# A nanobody against a Sphingomonas DUF7668 protein

The starting design is a 117-residue nanobody with no settled way of sitting on its target, a DUF7668 domain-containing protein from Sphingomonas. Every structure and effect described here comes from a structural model, so each is a plausible prediction that has not been checked by experiment.

Target sequence: MTPDAIEKVVFRLLEALADGEYATAIRKCSNSRLTADDLDRTISIYGRTIIKPPLHLFEHLDCVAIQGRADPAWSVRAPLWTLEEGRSDLTLELTVTEVNRSLFTEIDDLKVM

Starting nanobody: QVQLVESGGGLVQSGDSLRLSCTASGRISDLLKVGWYRQAPGKRRELVADIRRSGSINYADSVKGRFTISRDNTKDTVYLQMNSLKPEDTAVYYCNAVTLRRLTQYWGKGTQVTVSS

Here is the predicted structure of the unmutated complex.
């Protein structure tokens, strides 16, 4: 069972991407390997209309616990959703870490899986 | 890296047809998508058509019903059949390829299409 908190963080990130608010998406994260321009360019090149994810997002996430960490952490793969095709193969990769009941999120990549 | 070579451009009259070809230096079945953009004088470069690895095709509204994109994976070539050409179709046409996973773009040098009335 993926914690509700992870689902909420991912939902809000995907929502920001669907709204074209890439700087906002970066600011919602503790860290990011990608800039707002990287996100914008990748989505533009992909060439689909990104839409908000479904409300029951968790069943579409691939969450894997990362072993050997001082704090609990998860590798999360979240497909973006498109008007044209629904669930897409364009995937947001995140690392989520829980420290003192707070979630810290890093954007690792945005790529086709 | 991928090299793209366009051919088939030229000067034609309104109502004529042209067929553009784009041959890739690598296997086009390994790319996310291959397609055509065009840029007319004083305008920004715009998508004309692309074909994805999956076979899914996208057309600009201005060319739907007149242009047809196709591919031949055995020849690593993508074609744009342009029918019922209009002066508004006058532009440099560029082949564009996007790599799988990293989404790196490659562009051809372009081929001029000129449609006179």
């Amino acid at each position: 069972m993926t914690p509700d908190a992870i689902e909420k963080v991912v939902f809000r990130l995907l929502e920001a991407l669907a709204d074209g608010e890439y700087a906002t998406a970066i600011r919602k994260c503790s860290n990011s390997r990608l800039t707002a321009d990287d996100l914008d360019r990748t989505i533009s090149i992909y060439g689909r209309t990104i839409i908000k994810p479904p409300l029951h997002l968790f069943e579409h996430l691939d969450c894997v616990a990362i072993q050997g960490r001082a704090d609990p952490a998860w590798s999360v793969r979240a497909p973006l959703w498109t008007l044209e095709e629904g669930r897409s193969d364009l995937t947001l990769e995140l690392t989520v870490t829980e420290v003192n009941r707070s979630l810290f999120t890093e954007i690792d990549d945005l790529k086709v899986m | 890296q991928v090299q793209l070579v366009e051919s088939g451009g030229g000067l034609v009259q309104s109502g004529d047809s042209l067929r553009l070809s784009c041959t890739a230096s690598g296997r086009i079945s390994d790319l996310l998508k291959v397609g055509w953009y065009r840029q007319a004088p004083g305008k920004r470069r715009e998508l004309v058509a692309d074909i994805r690895r999956s076979g899914s095709i996208n057309y600009a509204d201005s060319v739907k019903g007149r242009f047809t994109i196709s591919r031949d994976n055995t020849k690593d070539t993508v074609y744009l059949q342009m029918n019922s050409l209009k002066p508004e179709d006058t532009a440099v046409y560029y082949c564009n390829a996007v790599t799988l996973r990293r989404l790196t773009q490659y562009w051809g040098k372009g081929t001029q299409v000129t449609v006179s009335s």

Residues are numbered sequentially along each chain, without an antibody numbering scheme. Each mutant is built on the best design so far and compared with it.

## The CDR3 and CDR1 loops

The first mutant combines Arg101Val and Leu103Thr in the nanobody's CDR3, where neither original residue has a reliable partner. The pair is predicted to be damaging. The nanobody remains unsettled, so contacts offer no explanation, and the two edits cannot be separated.

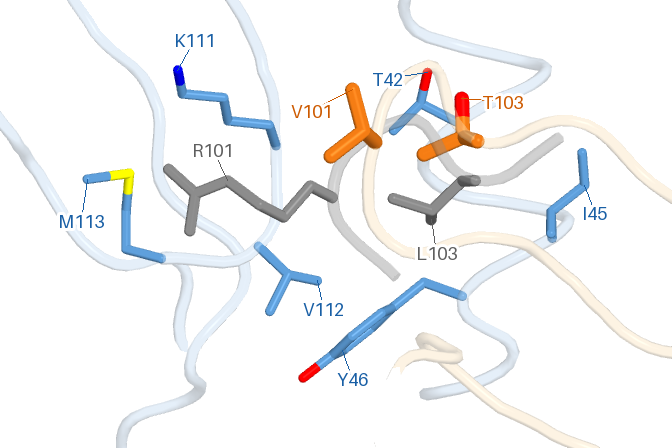
Arg101Val and Leu103Thr near target Ile45, Tyr46, Lys111 and Val112, with old side chains in gray, new ones in orange and target residues in blue. In every panel, a dashed line is a polar contact in that particular model; a bond that most other predictions lack is treated as absent in the text.

Val98Met, also in CDR3, replaces a short, branched side chain of unknown contacts with a longer, flexible one. This is predicted to be damaging too. The placement stays uncertain, leaving no structural reason to point to.

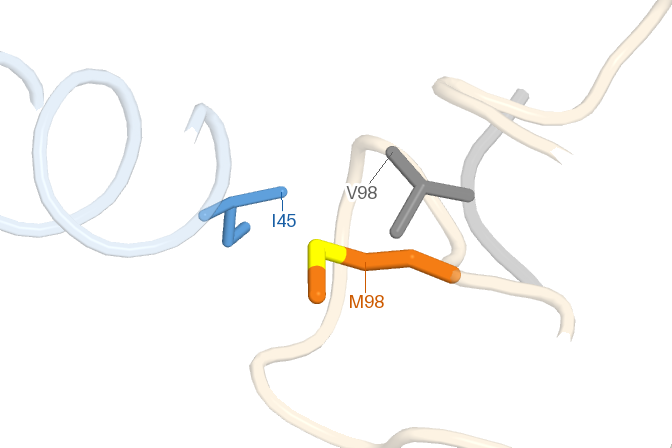
Val98Met with target Ile45.

In CDR1, Lys33Met removes the charge from a lysine with no established partner while keeping much of its length. The model finds it damaging, and again cannot dock the nanobody convincingly.

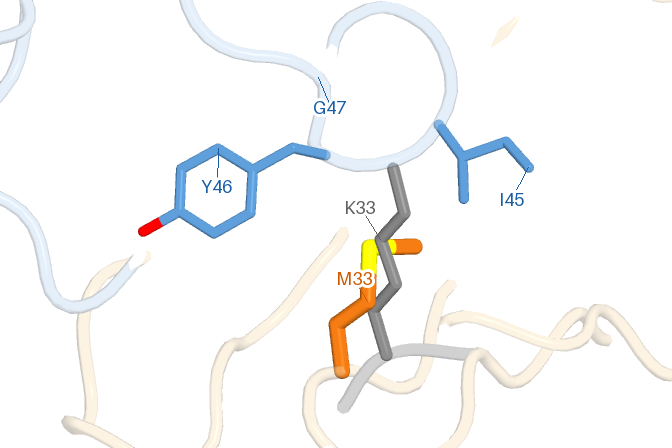
Lys33Met with target Ile45, Tyr46 and Gly47.

Lys33Glu reverses that charge, and comes with Leu103Asn, which makes a hydrophobic CDR3 position polar. Neither old residue has contacts we can trust. Together they are predicted to be damaging, with no dependable complex to show why, so the starting design stands.

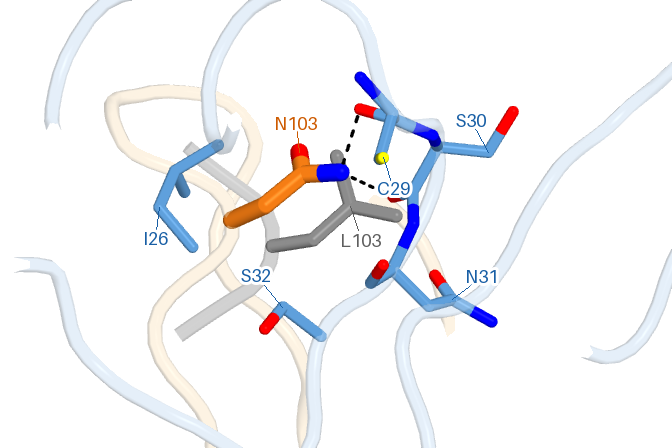
Leu103Asn near target Ile26 and Cys29 to Ser32, with the old binder laid onto the new pose.

Leu32Phe swaps a CDR1 leucine, likewise without a defined partner, for an aromatic ring. It is predicted to be strongly advantageous. The nanobody now takes up a definite position, with Phe32 against Tyr46 in a target helix and Val112 in a target strand. The broad ring probably anchors the loop by spanning both hydrophobic side chains. This becomes the best design so far.

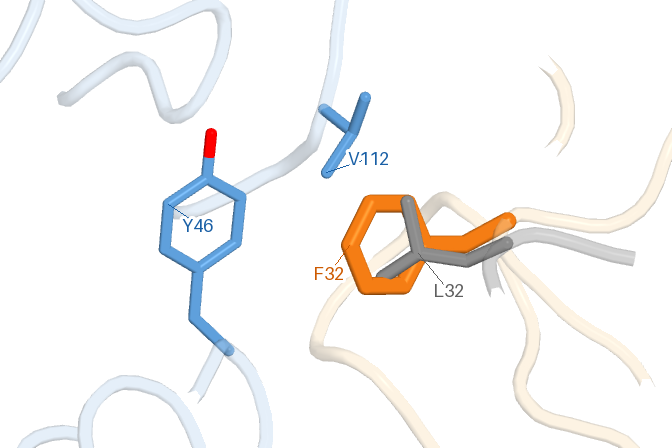
Leu32Phe with target Tyr46 and Val112.

## The Val112 strand and the Arg48 loop

Leu100Pro alters a CDR3 residue that rests on target Val112 and shares a backbone-to-backbone hydrogen bond with it. The predicted effect is severely damaging. Pro100 has no lasting hold on the target, nanobody Arg101 lets go of target Asp109, and nanobody Arg102 leaves target Leu34. New CDR2 contacts with target Gly47 and Arg48 do not compensate. Proline lacks an amide hydrogen and restricts the backbone, so it probably disrupts the way this version of CDR3 meets the strand.

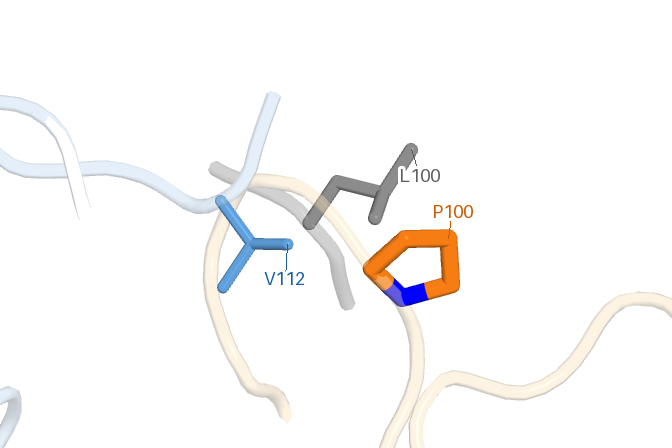
Leu100Pro with target Val112.

Asn58Asp puts a negative charge on a CDR2 residue that does not consistently reach the target. It is predicted to be damaging, although Asp58 forms a salt bridge with target Arg48 and nanobody Arg52 engages the same loop. Elsewhere, Leu100 loses its hydrogen bond to target Val112, nanobody Arg53 loses one to the backbone of target Met113, and Arg101 comes close to the similarly charged target Lys111. The gain at the loop seems to be paid for along the strand.

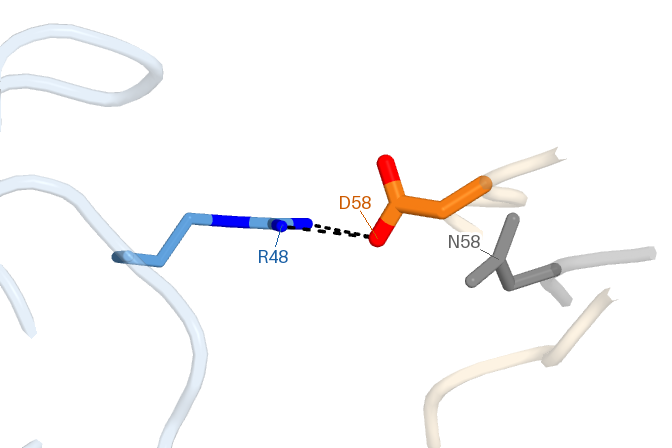
Asn58Asp with target Arg48.

Arg101Glu reverses the charge of a CDR3 residue that lies against target Asp109 and Lys111 and forms a salt bridge with the aspartate. The model predicts it to be highly damaging. Glu101 finds no stable partner, and the backbone hydrogen bonds to target Val112 and Met113 disappear. Repulsion from Asp109 may keep the glutamate away, with nothing to replace what the arginine supplied.

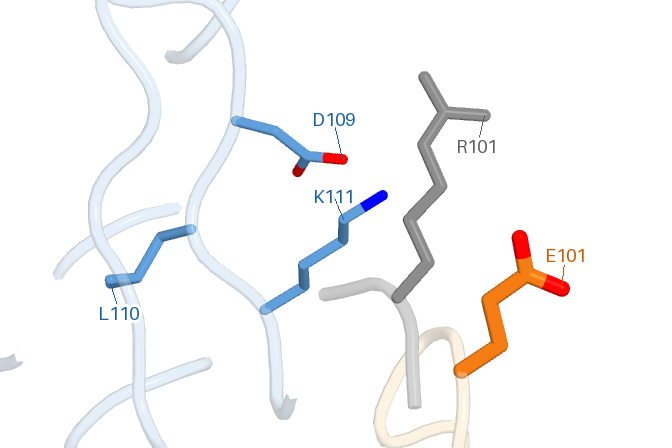
Arg101Glu with target Asp109, Leu110 and Lys111.

Asn58Asp returns alongside Arg101Pro, changing the unengaged asparagine and the arginine paired with target Asp109. This combination is predicted to be advantageous, and both edits are carried forward. Asp58 again bridges to target Arg48, while Pro101 sits against target Lys111 and takes over from Leu100 the backbone hydrogen bond with Val112, necessarily through its carbonyl. Nanobody Lys33 also reaches target Ile45. Since Asp58 alone was a setback, the proline makes the difference in this background, probably by restoring a backbone link to the strand and removing a positive charge beside Lys111.

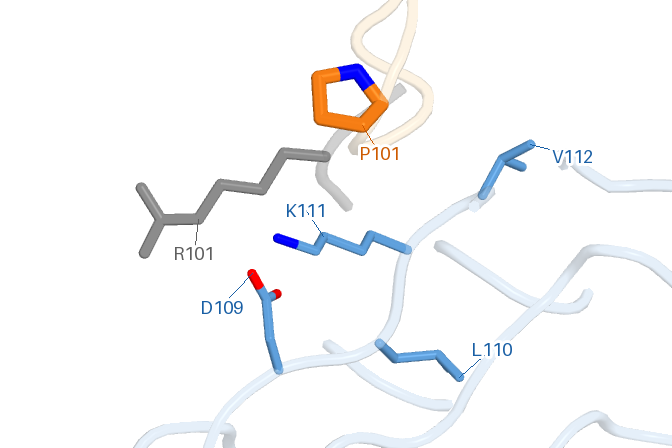
Arg101Pro with target Asp109, Leu110, Lys111 and Val112.

The next mutant joins Ser56Val, at a CDR2 serine hydrogen-bonded to target Arg48, with Thr104Ile, at a CDR3 position that has no regular target contact. The prediction is advantageous, making this the best design so far. Val56 only grazes target Arg48 and Glu85, and Ile104 stays clear. Nanobody Arg52 loses a hydrogen bond to target Gly47, while Arg102 no longer crowds the positive charge of target Lys111. That relief may help, but the contacts explain little, and neither edit can be credited alone.

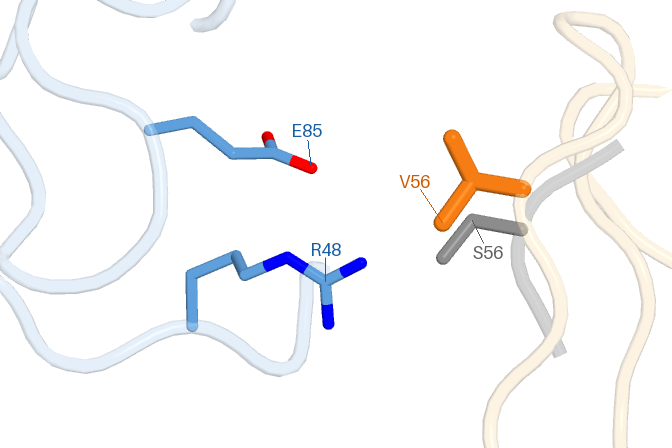
Ser56Val with target Arg48 and Glu85.

## Around Tyr46

Phe32Met exchanges the ring spanning target Tyr46 and Val112 for a flexible hydrophobic chain. It is predicted to be damaging. Met32 keeps Tyr46 but misses Val112, and Arg52 regaining its bond to target Gly47 does not make up for it. Hydrophobicity alone appears insufficient here.

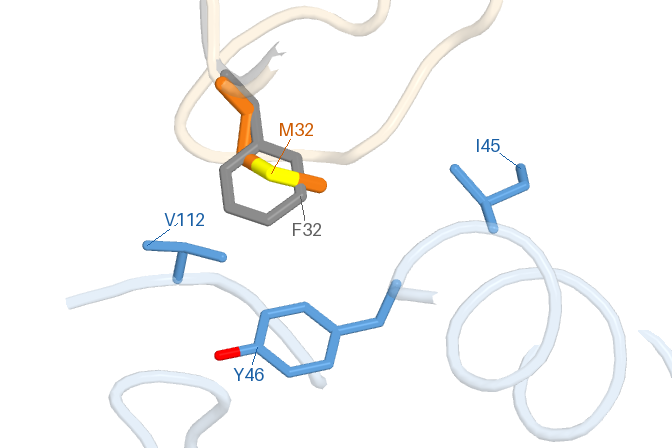
Phe32Met with target Ile45, Tyr46 and Val112.

Phe32Leu restores the original residue at the same two-sided contact. The reversion is also predicted to be damaging. Leucine touches only Tyr46, and nanobody Leu103 loses target Val112 as well, suggesting that the ring helps organize a hydrophobic cluster shared by CDR1 and CDR3.

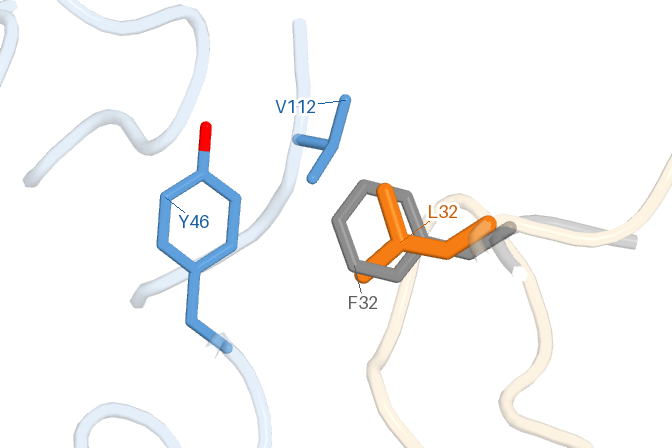
Phe32Leu with target Tyr46 and Val112.

Arg52Met changes a CDR2 arginine that hydrogen-bonds to the backbone of target Tyr46 and lies against target Arg48, despite their like charges. A heavily damaging effect is predicted. Met52 still leans on Arg48, but the hydrogen bond is gone, along with the salt bridge from Asp58. The arginine's hydrogen bond, and perhaps its support for that neighboring bridge, seem to outweigh the repulsion.

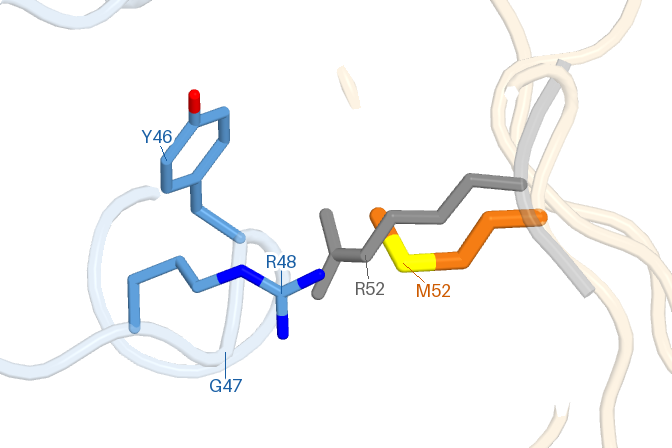
Arg52Met with target Tyr46, Gly47 and Arg48.

Leu103Ala trims a CDR3 side chain nestled among target Thr42, Ile45, Tyr46 and Val112. This is predicted to be very damaging, and the nanobody no longer has a well-defined position. A methyl group presumably cannot fill the space between helix and strand, which marks the leucine as a central anchor.

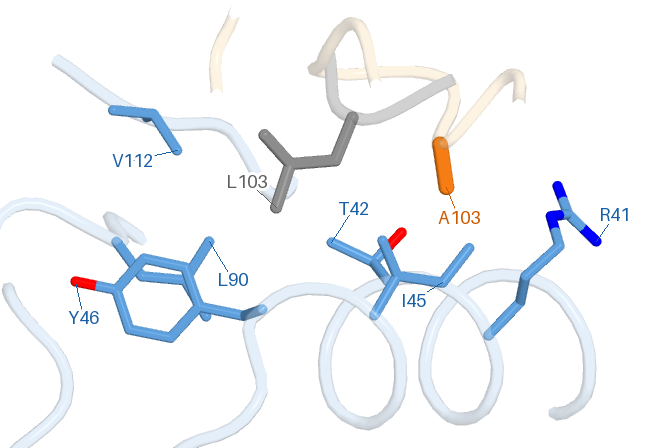
Leu103Ala with target Arg41, Thr42, Ile45, Tyr46, Leu90 and Val112.

## Across the CDR2 and CDR3 contacts

Arg53Ser shortens a CDR2 residue that by now has no persistent partner on the target. It is predicted to be tolerated, with essentially no change, and is not carried forward. Ser53 is equally unengaged, and although Arg52 eases off target Arg48, position 53 appears to bear little load.

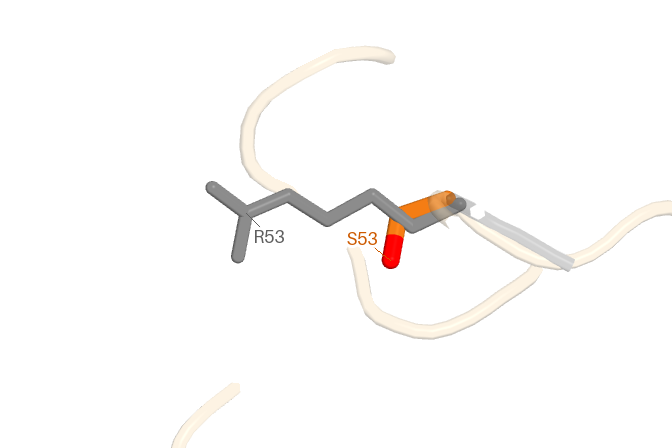
Arg53Ser, with no target residue close enough to be drawn.

Arg52His and Arg102Pro together replace the arginine bonded to the backbone of target Tyr46 and a CDR3 arginine that forms a salt bridge with target Asp109. The pair is predicted to be severely damaging, and the model can no longer place the nanobody reliably. Losing polar contacts at both helix and strand is a likely cause, though the share of each edit is unknown.

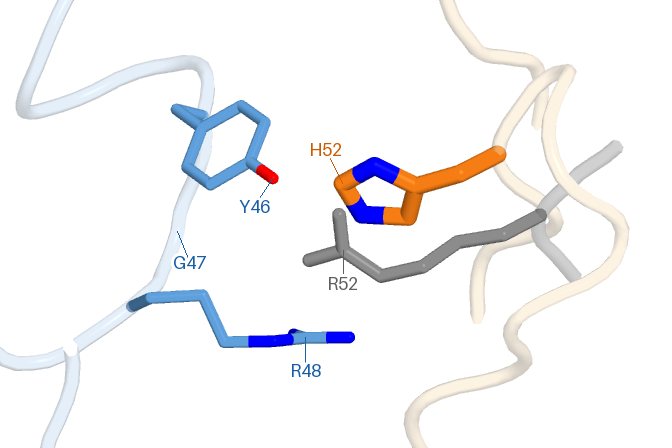
Arg52His with target Tyr46, Gly47 and Arg48.

Arg52Glu puts a negative charge in place of the arginine that bonds to target Tyr46 and adjoins target Arg48. It is predicted to be strongly damaging. Glu52 does form a salt bridge with Arg48, and nanobody Arg53 gains one with target Asp89. However, the Tyr46 hydrogen bond and the Asp58 bridge are lost, and Phe32 slips off target Val112. Like methionine, glutamate cannot donate a side-chain hydrogen bond to a backbone carbonyl, and it may also compete with Asp58 for Arg48.

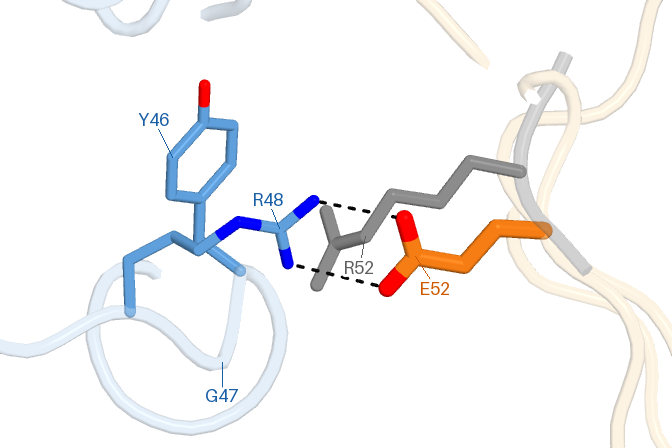
Arg52Glu with target Tyr46, Gly47 and Arg48.

Phe32Val shrinks the residue covering target Tyr46 and Val112, while Asp58Asn neutralizes the partner of target Arg48. The outcome is predicted to be highly damaging, with no trustworthy docked arrangement left. This fits the other replacements of Phe32, but losing the salt bridge may contribute too.

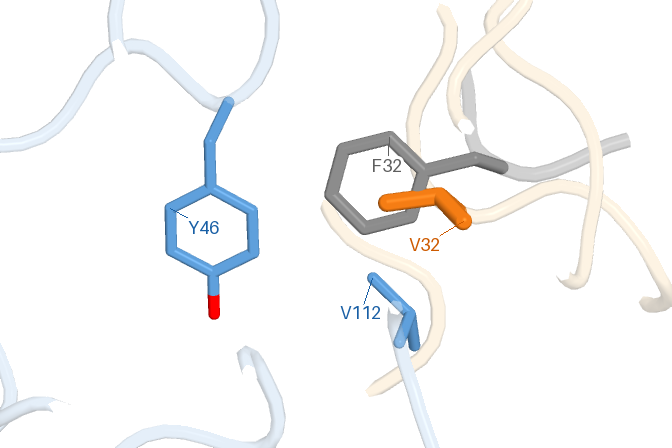
Phe32Val with target Tyr46 and Val112.

Ser54Asp, at a CDR2 position without a consistent contact, is paired with Leu100Pro, at the leucine resting on target Val112. The model predicts the pair to be tolerated, leaving the best design so far in place. Asp54 sits near the like charge of target Glu85, and Pro100 only brushes Val112. Nanobody Arg53 gains a bridge to target Asp89, while Arg102 approaches target Lys111. Proline at 100 may be acceptable now because Pro101 supplies the backbone hydrogen bond, although compensation from Ser54Asp cannot be excluded.

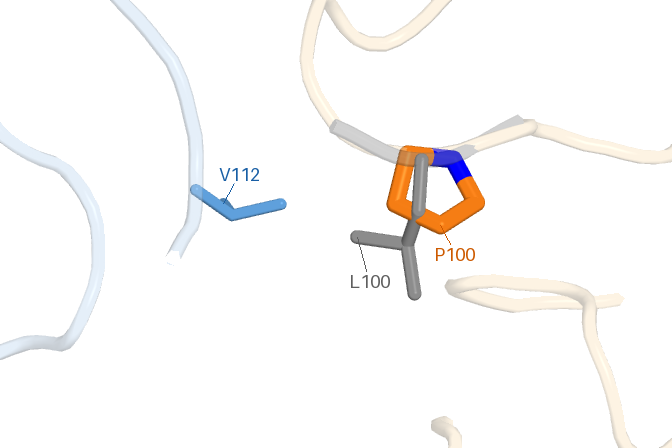
Leu100Pro with target Val112.

## The resulting complex

The best design overall carries Leu32Phe, Ser56Val, Asn58Asp, Arg101Pro and Thr104Ile. It is predicted to be a large improvement on the start, with a confidently modelled interface.

Final nanobody: QVQLVESGGGLVQSGDSLRLSCTASGRISDLFKVGWYRQAPGKRRELVADIRRSGVIDYADSVKGRFTISRDNTKDTVYLQMNSLKPEDTAVYYCNAVTLPRLIQYWGKGTQVTVSS

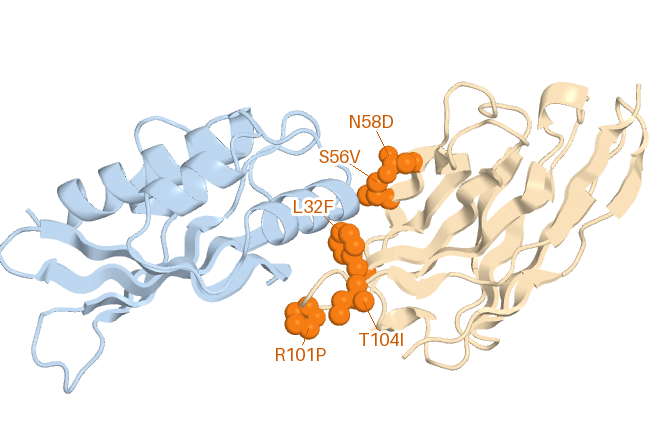
The whole final complex, with the target in pale blue, the nanobody in pale orange and side chains that differ from the start as orange spheres.

## What this target wants from a binder

Above all, the predictions favor filling the hydrophobic patch between the target's helix (Thr42, Ile45 and Tyr46) and Val112 on its strand. Nanobody position 32 does best with an aromatic ring reaching both Tyr46 and Val112, and position 103 with a leucine-sized hydrophobic side chain. Around Ile45, nanobody Val98 and Gln105 add packing and Lys33 bonds to the backbone, though these supporting roles are less well tested.

Along the strand, the model favors a backbone hydrogen bond to target Val112, made here by Pro101, with Arg102 pairing with target Asp109. At the end of the helix and the following loop, it favors arginine at 52 to bond to the backbone of target Tyr46, and aspartate at 58 to pair with target Arg48. That aspartate helped only in company with Pro101. Position 53 appears permissive, and Val56 and Ile104 are supported only as a pair.

The predictions argue against smaller or non-aromatic residues at 32, trimming Leu103, replacing Arg52, glutamate at 101, and proline at 100 while that residue carries the backbone link. They also warn against judging an edit by a new salt bridge alone, since here such a gain can cost the backbone hydrogen bonds and hydrophobic packing that seem to hold the nanobody in place.